The target was the flagellar protein FliT from Massilia.

Target sequence: MMNADEVLAVYERVSALNEQMLAAAQRSDWDNLLMLEADCHDQVEVLKKNAPIQGLSSEVRARKIELIQRILACDREIRSITETWTKQLAALLGNTSSQRKLNAAYGMSR

Starting minibinder sequence: NEAIRRFERKVREAREELEEKQGEIEKLMEKVKDTGAEQAMDLLKAEYRLAGLRYFFEVEYHPEELIDALEAEAAQ

The predicted pose of the binder on its target:
Amino acid sequence: MMNADEVLAVYERVSALNEQMLAAAQRSDWDNLLMLEADCHDQVEVLKKNAPIQGLSSEVRARKIELIQRILACDREIRSITETWTKQLAALLGNTSSQRKLNAAYGMSR
Amino acid sequence: NEAIRRFERKVREAREELEEKQGEIEKLMEKVKDTGAEQAMDLLKAEYRLAGLRYFFEVEYHPEELIDALEAEAAQ
């Protein structure tokens, strides 16, 4: 079972990762975005697999809520960028002559 | 009470939004999987997980508040 300091450290880590993901998305740094997202996913899994701690002080609870609000604000901005990207991808997939463009645009990172 | 109904509505709406978004992503993943566009597939997988993360932080991170509200209602 995690204590309050450990829980807050995870929320702070996730918040920082989301800010870094937003910055990566804004500059179209998809490789870095993917690495950051994988790290973020692992941290969130830690929260999901641990029982919520009980008896949080009002200060700790307030900090937790503040961090979650920052995470959701970053998510909203990241999602706006990725939804634009998703619409562009969908348009390319609807056109068979666009397969070469798709591979060039998205296949080269590997 | 009103707080519980508001929270339940928020959970229901967030769940529906998650399912719709992930369903859209899954359709794109199916179309991409045979194209060789590996970064596009990886980005779709990341977007799928980010939708789940958003849902988690919007509704699941408050389970103790929901549970407390429902228990208070049942005790009345």

The structures and binding effects described here came from a structure prediction model, so they are presumably reasonable estimates, but none was measured.

The first variant, Phe57Met in the binder's second helix, made binding more likely, by the model. Phe57 had sat in a hydrophobic patch formed by the target's Tyr11, Val14, Val44, Leu47, Ile68, Ile71 and Leu72. Methionine gave up the valines and Leu47 but kept the rest, while binder Asp68 gained a salt bridge to target Arg61. A flexible chain may have settled into the patch more easily than a rigid ring. This variant became the template.

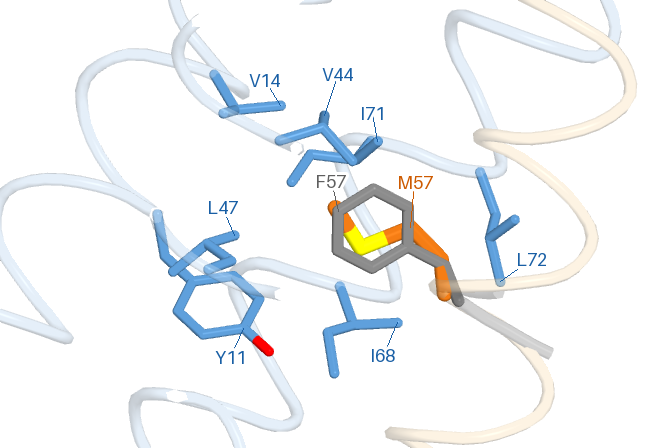
Phe57Met among target Tyr11, Ile68, Ile71 and Leu72, with the old side chain gray, the new one orange and the target's residues blue. The close-ups each come from a single predicted structure, whose polar contacts are dashed; the text goes by what most predictions agree on, which may be fewer bonds.

Lys21Glu, in the first helix, left computed binding about the same. The lysine had paired with target Glu83 while lying near the positive Arg79, and glutamate paired with Arg79 instead. With both charges on offer, the target apparently suited either sign here. The template kept its lysine.

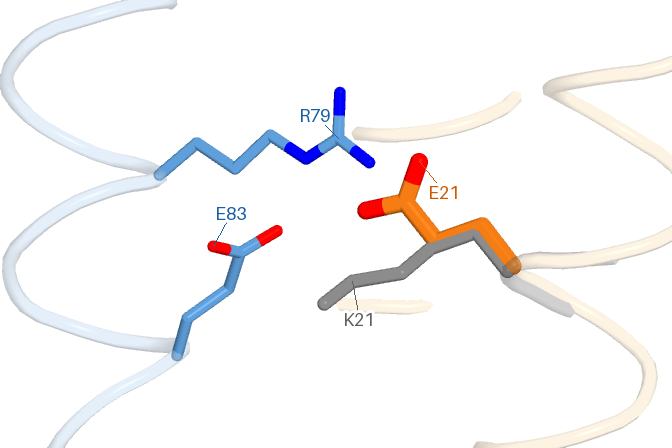
Lys21Glu beside target Arg79 and Glu83.

With Leu28Phe + Asp42Asn + Arg49Lys, computed binding went down, and the variant was dropped. Phe28 reached target Thr86 as well as Ala90, and Asn42 hydrogen-bonded to target Asp31. Lys49, however, lacked the arginine's salt bridge to target Glu37 and its contact with His41. Binder Leu43 and Leu44 also lost touch with target Leu34 and Trp85, respectively. Any of these losses might have mattered, and no single substitution could be blamed.

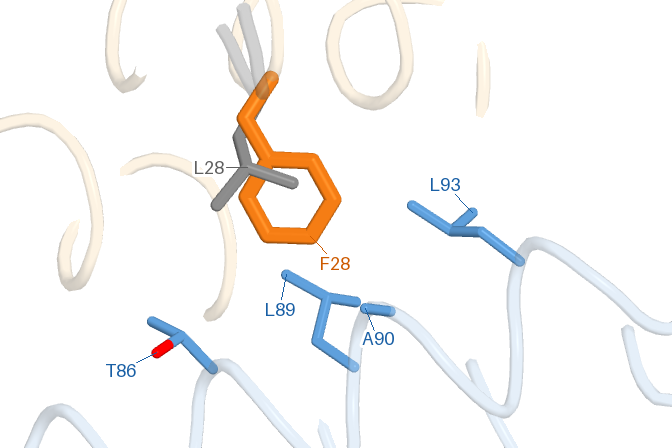
Leu28Phe near target Thr86, Leu89, Ala90 and Leu93.

Leu43Phe + Leu44Tyr + Leu50Ala was far less likely to bind, by the model, and was discarded. Phe43 kept the leucine's partners, target Trp30, Leu34 and Trp85, and added Leu89. Tyr44 left Trp85 and hydrogen-bonded to the target backbone at Thr86 and Ala90, while Ala50 no longer reached target Met21 or Glu37. The binder's first helix also lost its contacts from Lys21 and Leu28, which suggested that the adjacent rings had crowded the interface.

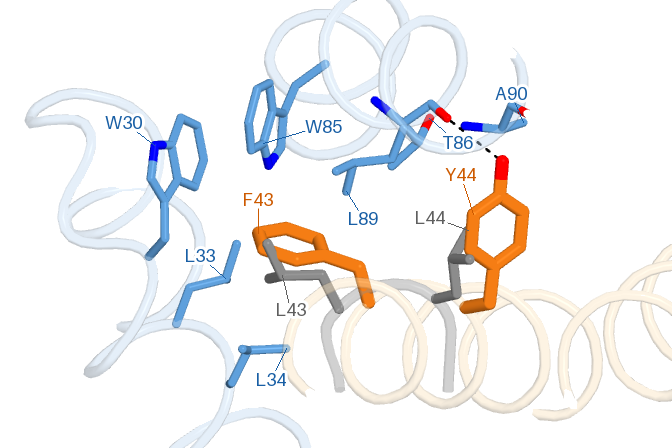
Leu43Phe + Leu44Tyr near target Trp30, Leu34, Trp85 and Leu89.

Computed binding went up with Gln39Leu + Glu47Leu + Glu58Lys, all in the second helix. Gln39 had only grazed the target, whereas leucine rested against its Trp30. Leu47 gave up the glutamate's hydrogen bonds to target Thr82 and Thr86 but stayed against Thr82 and Trp85. Lys58 touched target Leu72, as the glutamate had. Nonpolar side chains beside the tryptophans plausibly helped, though the gain belonged to the set as a whole. All three were carried forward.

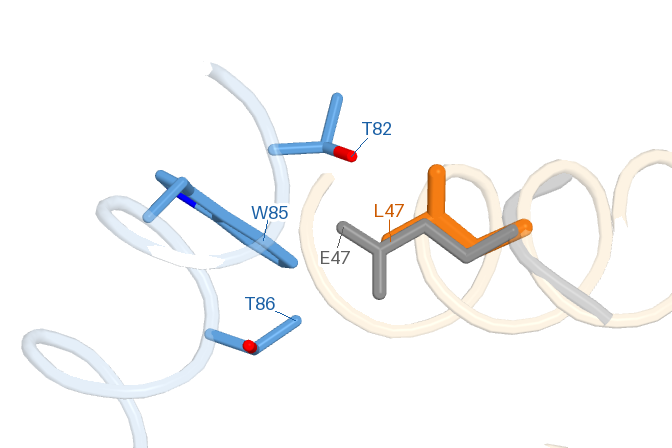
Glu47Leu beside target Thr82, Trp85 and Thr86.

Pro63Ile made the binder more likely to bind, by the model, and joined the template. Neither residue had a lasting contact with the target, so the effect was presumably indirect. Proline cannot donate a backbone hydrogen bond, and replacing it may have steadied this part of the second helix. Neighboring Glu64 gained a hydrogen bond involving backbone with target Arg61, and the binder's loop residue Thr35 gained one with target Gln99, although binder Tyr61 lost its bond to target Gln69.

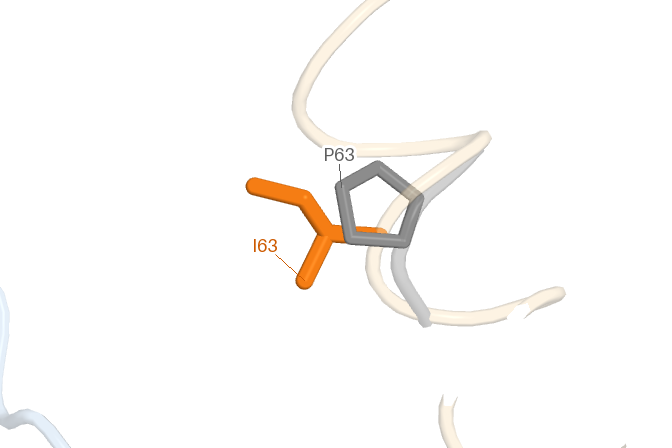
Pro63Ile, with no target residue close enough to be drawn.

Leu28Asn made no real difference to computed binding. The leucine had leaned on target Thr86 and Ala90, which the smaller, polar asparagine hardly reached, so that packing seemed to contribute little. Binder Thr35 also lost its hydrogen bond to target Gln99 without apparent cost. The template stayed as it was.

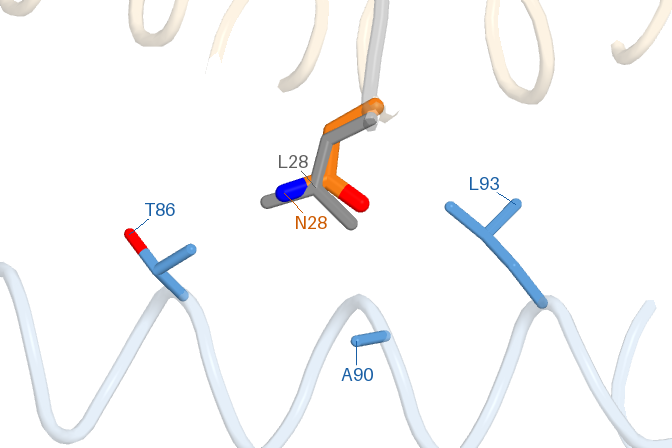
Leu28Asn near target Thr86, Ala90 and Leu93.

For Leu28Ile, computed binding was essentially unchanged, and leucine was retained. The branched side chain shifted from target Thr86 and Ala90 to Leu89. Binder Ala40 also picked up target Leu89, while binder Lys31 lost target Leu93. This looked like an even exchange of nonpolar contacts.

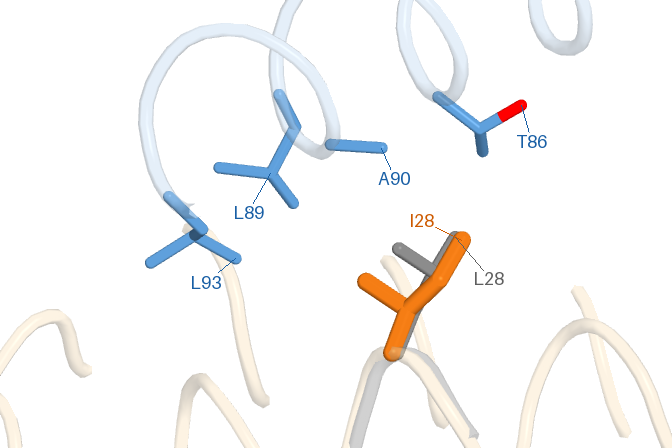
Leu28Ile near target Thr86, Leu89, Ala90 and Leu93.

Leu39Tyr was about as likely to bind as the template, by the model, and was not adopted. Tyrosine kept the contact with target Trp30, extended to Leu34 and hydrogen-bonded to Asp31. It gave up the leucine's packing and backbone hydrogen bond with target Tyr106, so the gains and losses may have cancelled.

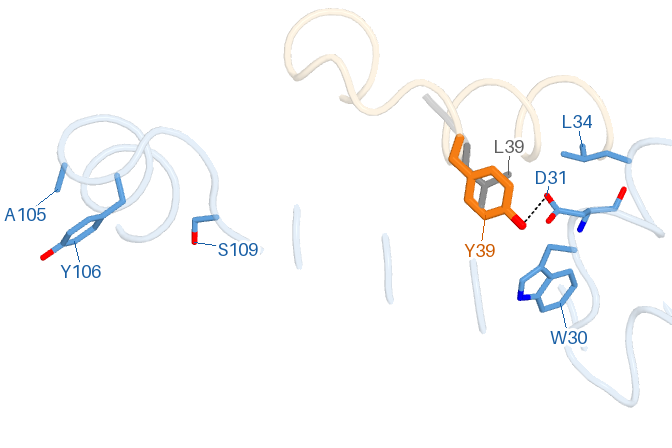
Leu39Tyr among target Trp30, Asp31, Leu34 and Tyr106.

Computed binding held steady with Phe56Ile. The ring had covered target Val44, Leu47 and Lys48, while isoleucine reached only Lys48, and binder Glu60 lost its hydrogen bond to target Tyr11. The ring's wider coverage was apparently dispensable, though the template kept it.

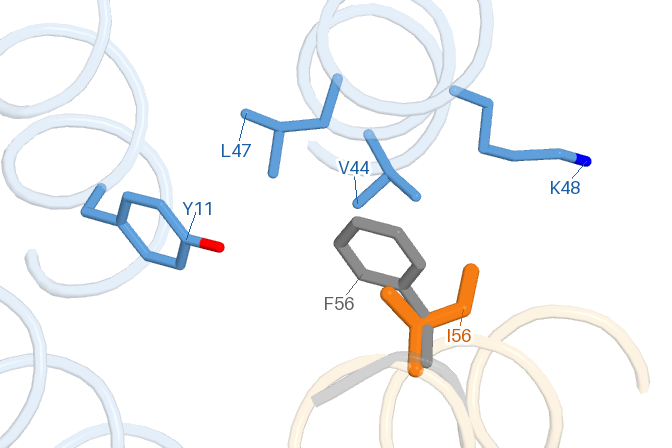
Phe56Ile near target Val44, Leu47 and Lys48.

Leu47Asp + Phe56Trp + Met57Phe also left computed binding level and was set aside. Asp47 lost the packing against target Trp85 and only skimmed Thr82. Trp56 found the same partners as the phenylalanine before it, and Phe57 regained target Val14 and Val44. The larger rings may have offset a loss at position 47, or each substitution may simply have mattered little in this setting.

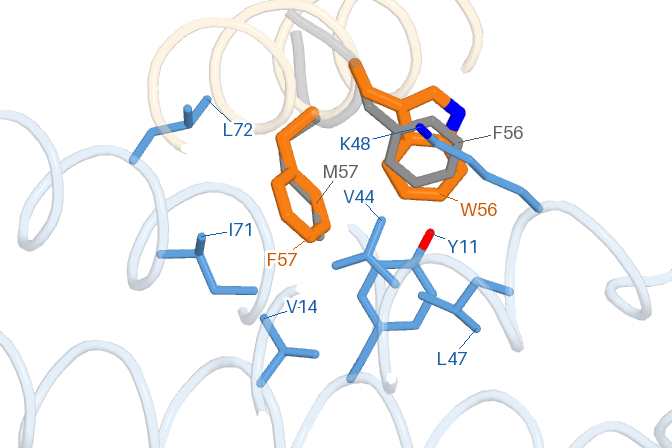
Met57Phe + Phe56Trp near target Tyr11, Val14, Val44, Leu47 and Lys48.

By the model, Asp42Lys + Leu47Glu + Met57Phe was neither more nor less likely to bind, so the template stood. Lys42 stayed against target Leu34 and added a salt bridge to Asp31. Glu47 traded target Trp85 for hydrogen bonds to Thr82 and Thr86, and Phe57 again reached the target's valines. Two earlier substitutions had thus been reversed with no net penalty. The new salt bridge might have compensated, but it was not tested alone.

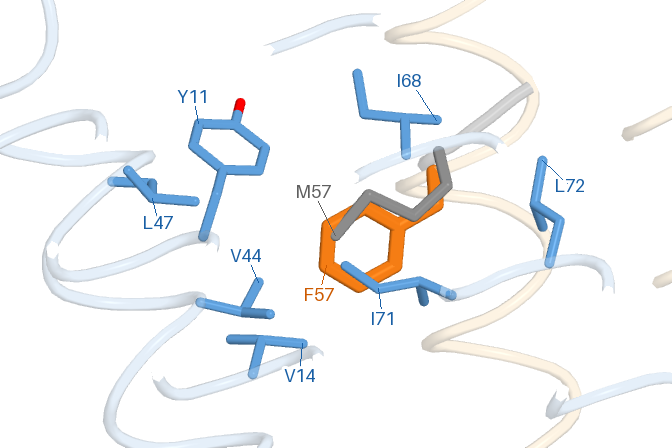
Met57Phe among target Tyr11, Val14, Val44, Ile68, Ile71 and Leu72.

With Leu50Pro, computed binding went down sharply, and the variant was rejected. Proline still touched target Glu37 but lost the leucine's contact with Met21. Position 50 lay in the middle of the main binding helix, where proline would break the backbone hydrogen bonding and could introduce a kink, a likely cause of the drop.

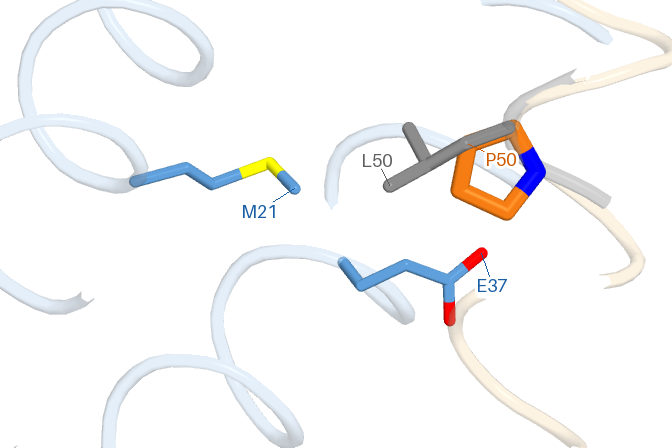
Leu50Pro beside target Met21 and Glu37.

Leu50Ala on its own left computed binding about where it was, and leucine stayed. Alanine also lost target Met21 and scarcely reached Glu37, but it is well suited to a helix. This pointed to the backbone as the source of proline's penalty. It also suggested that the earlier fall with Leu43Phe + Leu44Tyr + Leu50Ala involved the aromatic substitutions, although that template had been different.

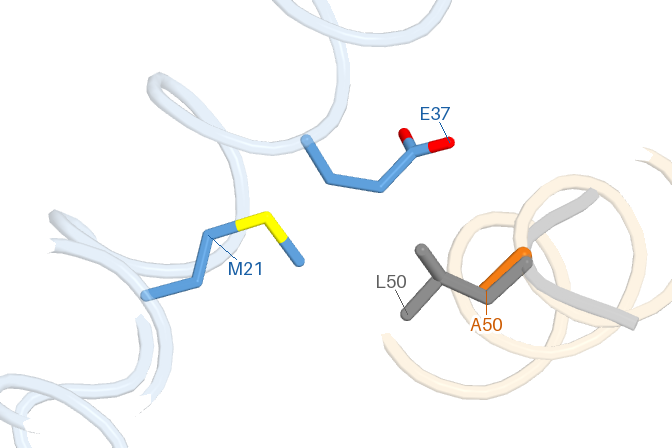
Leu50Ala beside target Met21 and Glu37.

Arg54His had no clear effect on computed binding and was not kept. The arginine had formed a salt bridge with target Asp75, at the price of lying near the like-charged Arg79. Histidine hydrogen-bonded to Asp75, stayed against Arg79 and added target Leu72. A mostly neutral side chain probably gave up some attraction and some repulsion together.

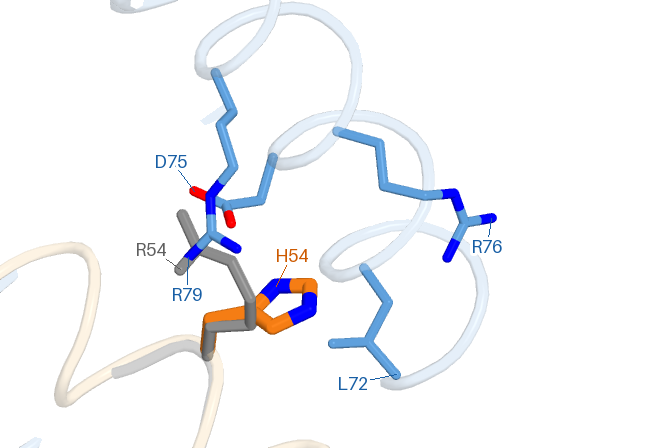
Arg54His near target Leu72, Asp75 and Arg79.

Despite reversing a charge, Arg49Asp was about as likely to bind as the template, by the model. The salt bridge to target Glu37 became a close approach of like charges, but aspartate hydrogen-bonded to target His41, and binder Leu53 gained target Cys40 and His41. Arginine was retained, although its salt bridge did not appear essential. Its loss alone was therefore a weak explanation for the earlier drop with Leu28Phe + Asp42Asn + Arg49Lys.

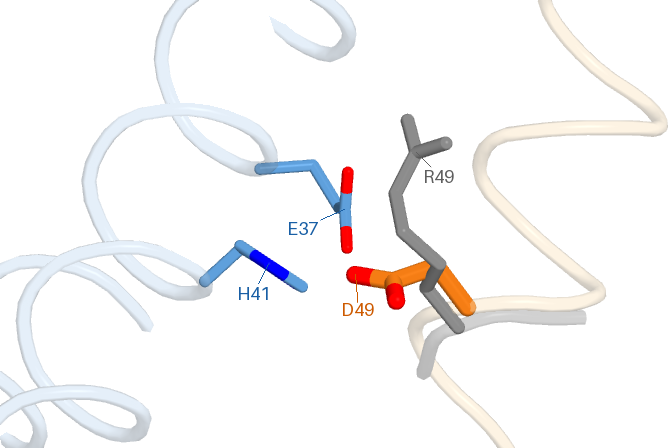
Arg49Asp beside target Glu37 and His41.

Leu28Met did not appreciably move computed binding. Methionine left target Thr86, kept Ala90 and stretched to Leu89 and Leu93. The broader hydrophobic contact brought no evident benefit, and the template was unchanged.

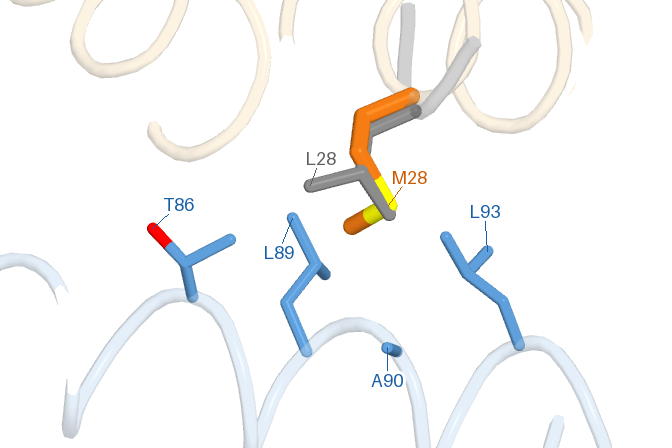
Leu28Met near target Thr86, Leu89, Ala90 and Leu93.

Computed binding was much the same with Leu28Tyr, which was not taken up. The ring lay against target Thr86 and Ala90, just as leucine had. The position evidently had room for an aromatic side chain, making Leu28Phe a less likely culprit in its earlier combination.

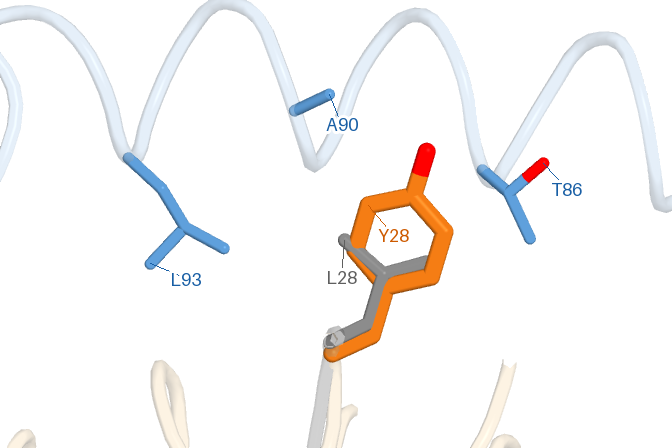
Leu28Tyr near target Thr86, Ala90 and Leu93.

Asp68Trp, toward the binder's C-terminus, left the likelihood of binding about the same, by the model, and was not adopted. Tryptophan lost the aspartate's salt bridge to target Arg61 and made only glancing contact with it. Binder Glu64 and Glu71 also paired with that arginine in the template, which may have made Asp68 redundant.

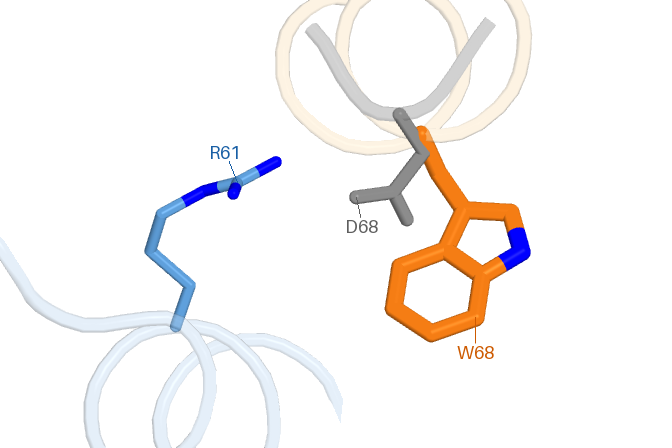
Asp68Trp beside target Arg61.

The best design overall carried Gln39Leu + Glu47Leu + Phe57Met + Glu58Lys + Pro63Ile. By the model, it was far more likely to bind than the starting design, and its interface was predicted with confidence.

Final sequence: NEAIRRFERKVREAREELEEKQGEIEKLMEKVKDTGAELAMDLLKALYRLAGLRYFMKVEYHIEELIDALEAEAAQ

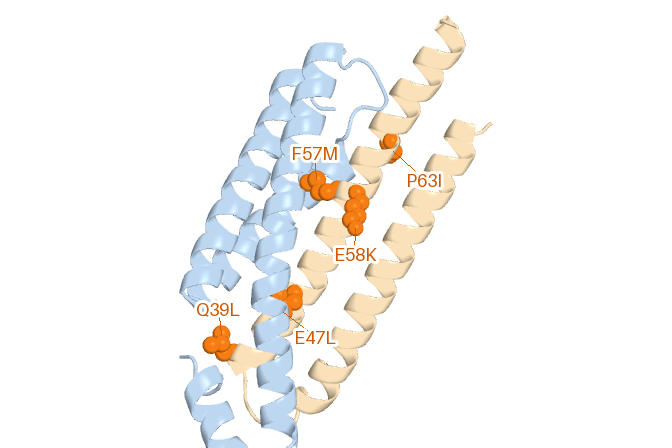
The final complex, with the target pale blue, the binder pale orange and the side chains that differ from the start as orange spheres.

For this target, the predictions favored an unbroken second helix with nonpolar side chains facing two hydrophobic patches. At one, binder Leu43 and Leu44 met target Trp30, Leu34, Trp85 and Leu89, flanked by binder Leu39 and Leu47. Position 39 also accepted tyrosine, and position 47 accepted acidic residues in combination with other substitutions. At the other patch, binder position 57 met target Tyr11, Ile68, Ile71 and Leu72, and methionine beat phenylalanine in the only direct comparison. Beside it, position 56 accepted a smaller hydrophobic residue.

The charged contacts were more forgiving. Binder positions 21, 49, 54 and 68 each tolerated losing or switching a salt bridge, while position 28 took polar, aliphatic and aromatic side chains alike. The predictions argued against proline in the binding helix, strongly at position 50, where leucine or alanine served, and also at position 63, where isoleucine did better. More tentatively, they argued against placing bulky aromatics at positions 43 and 44 together.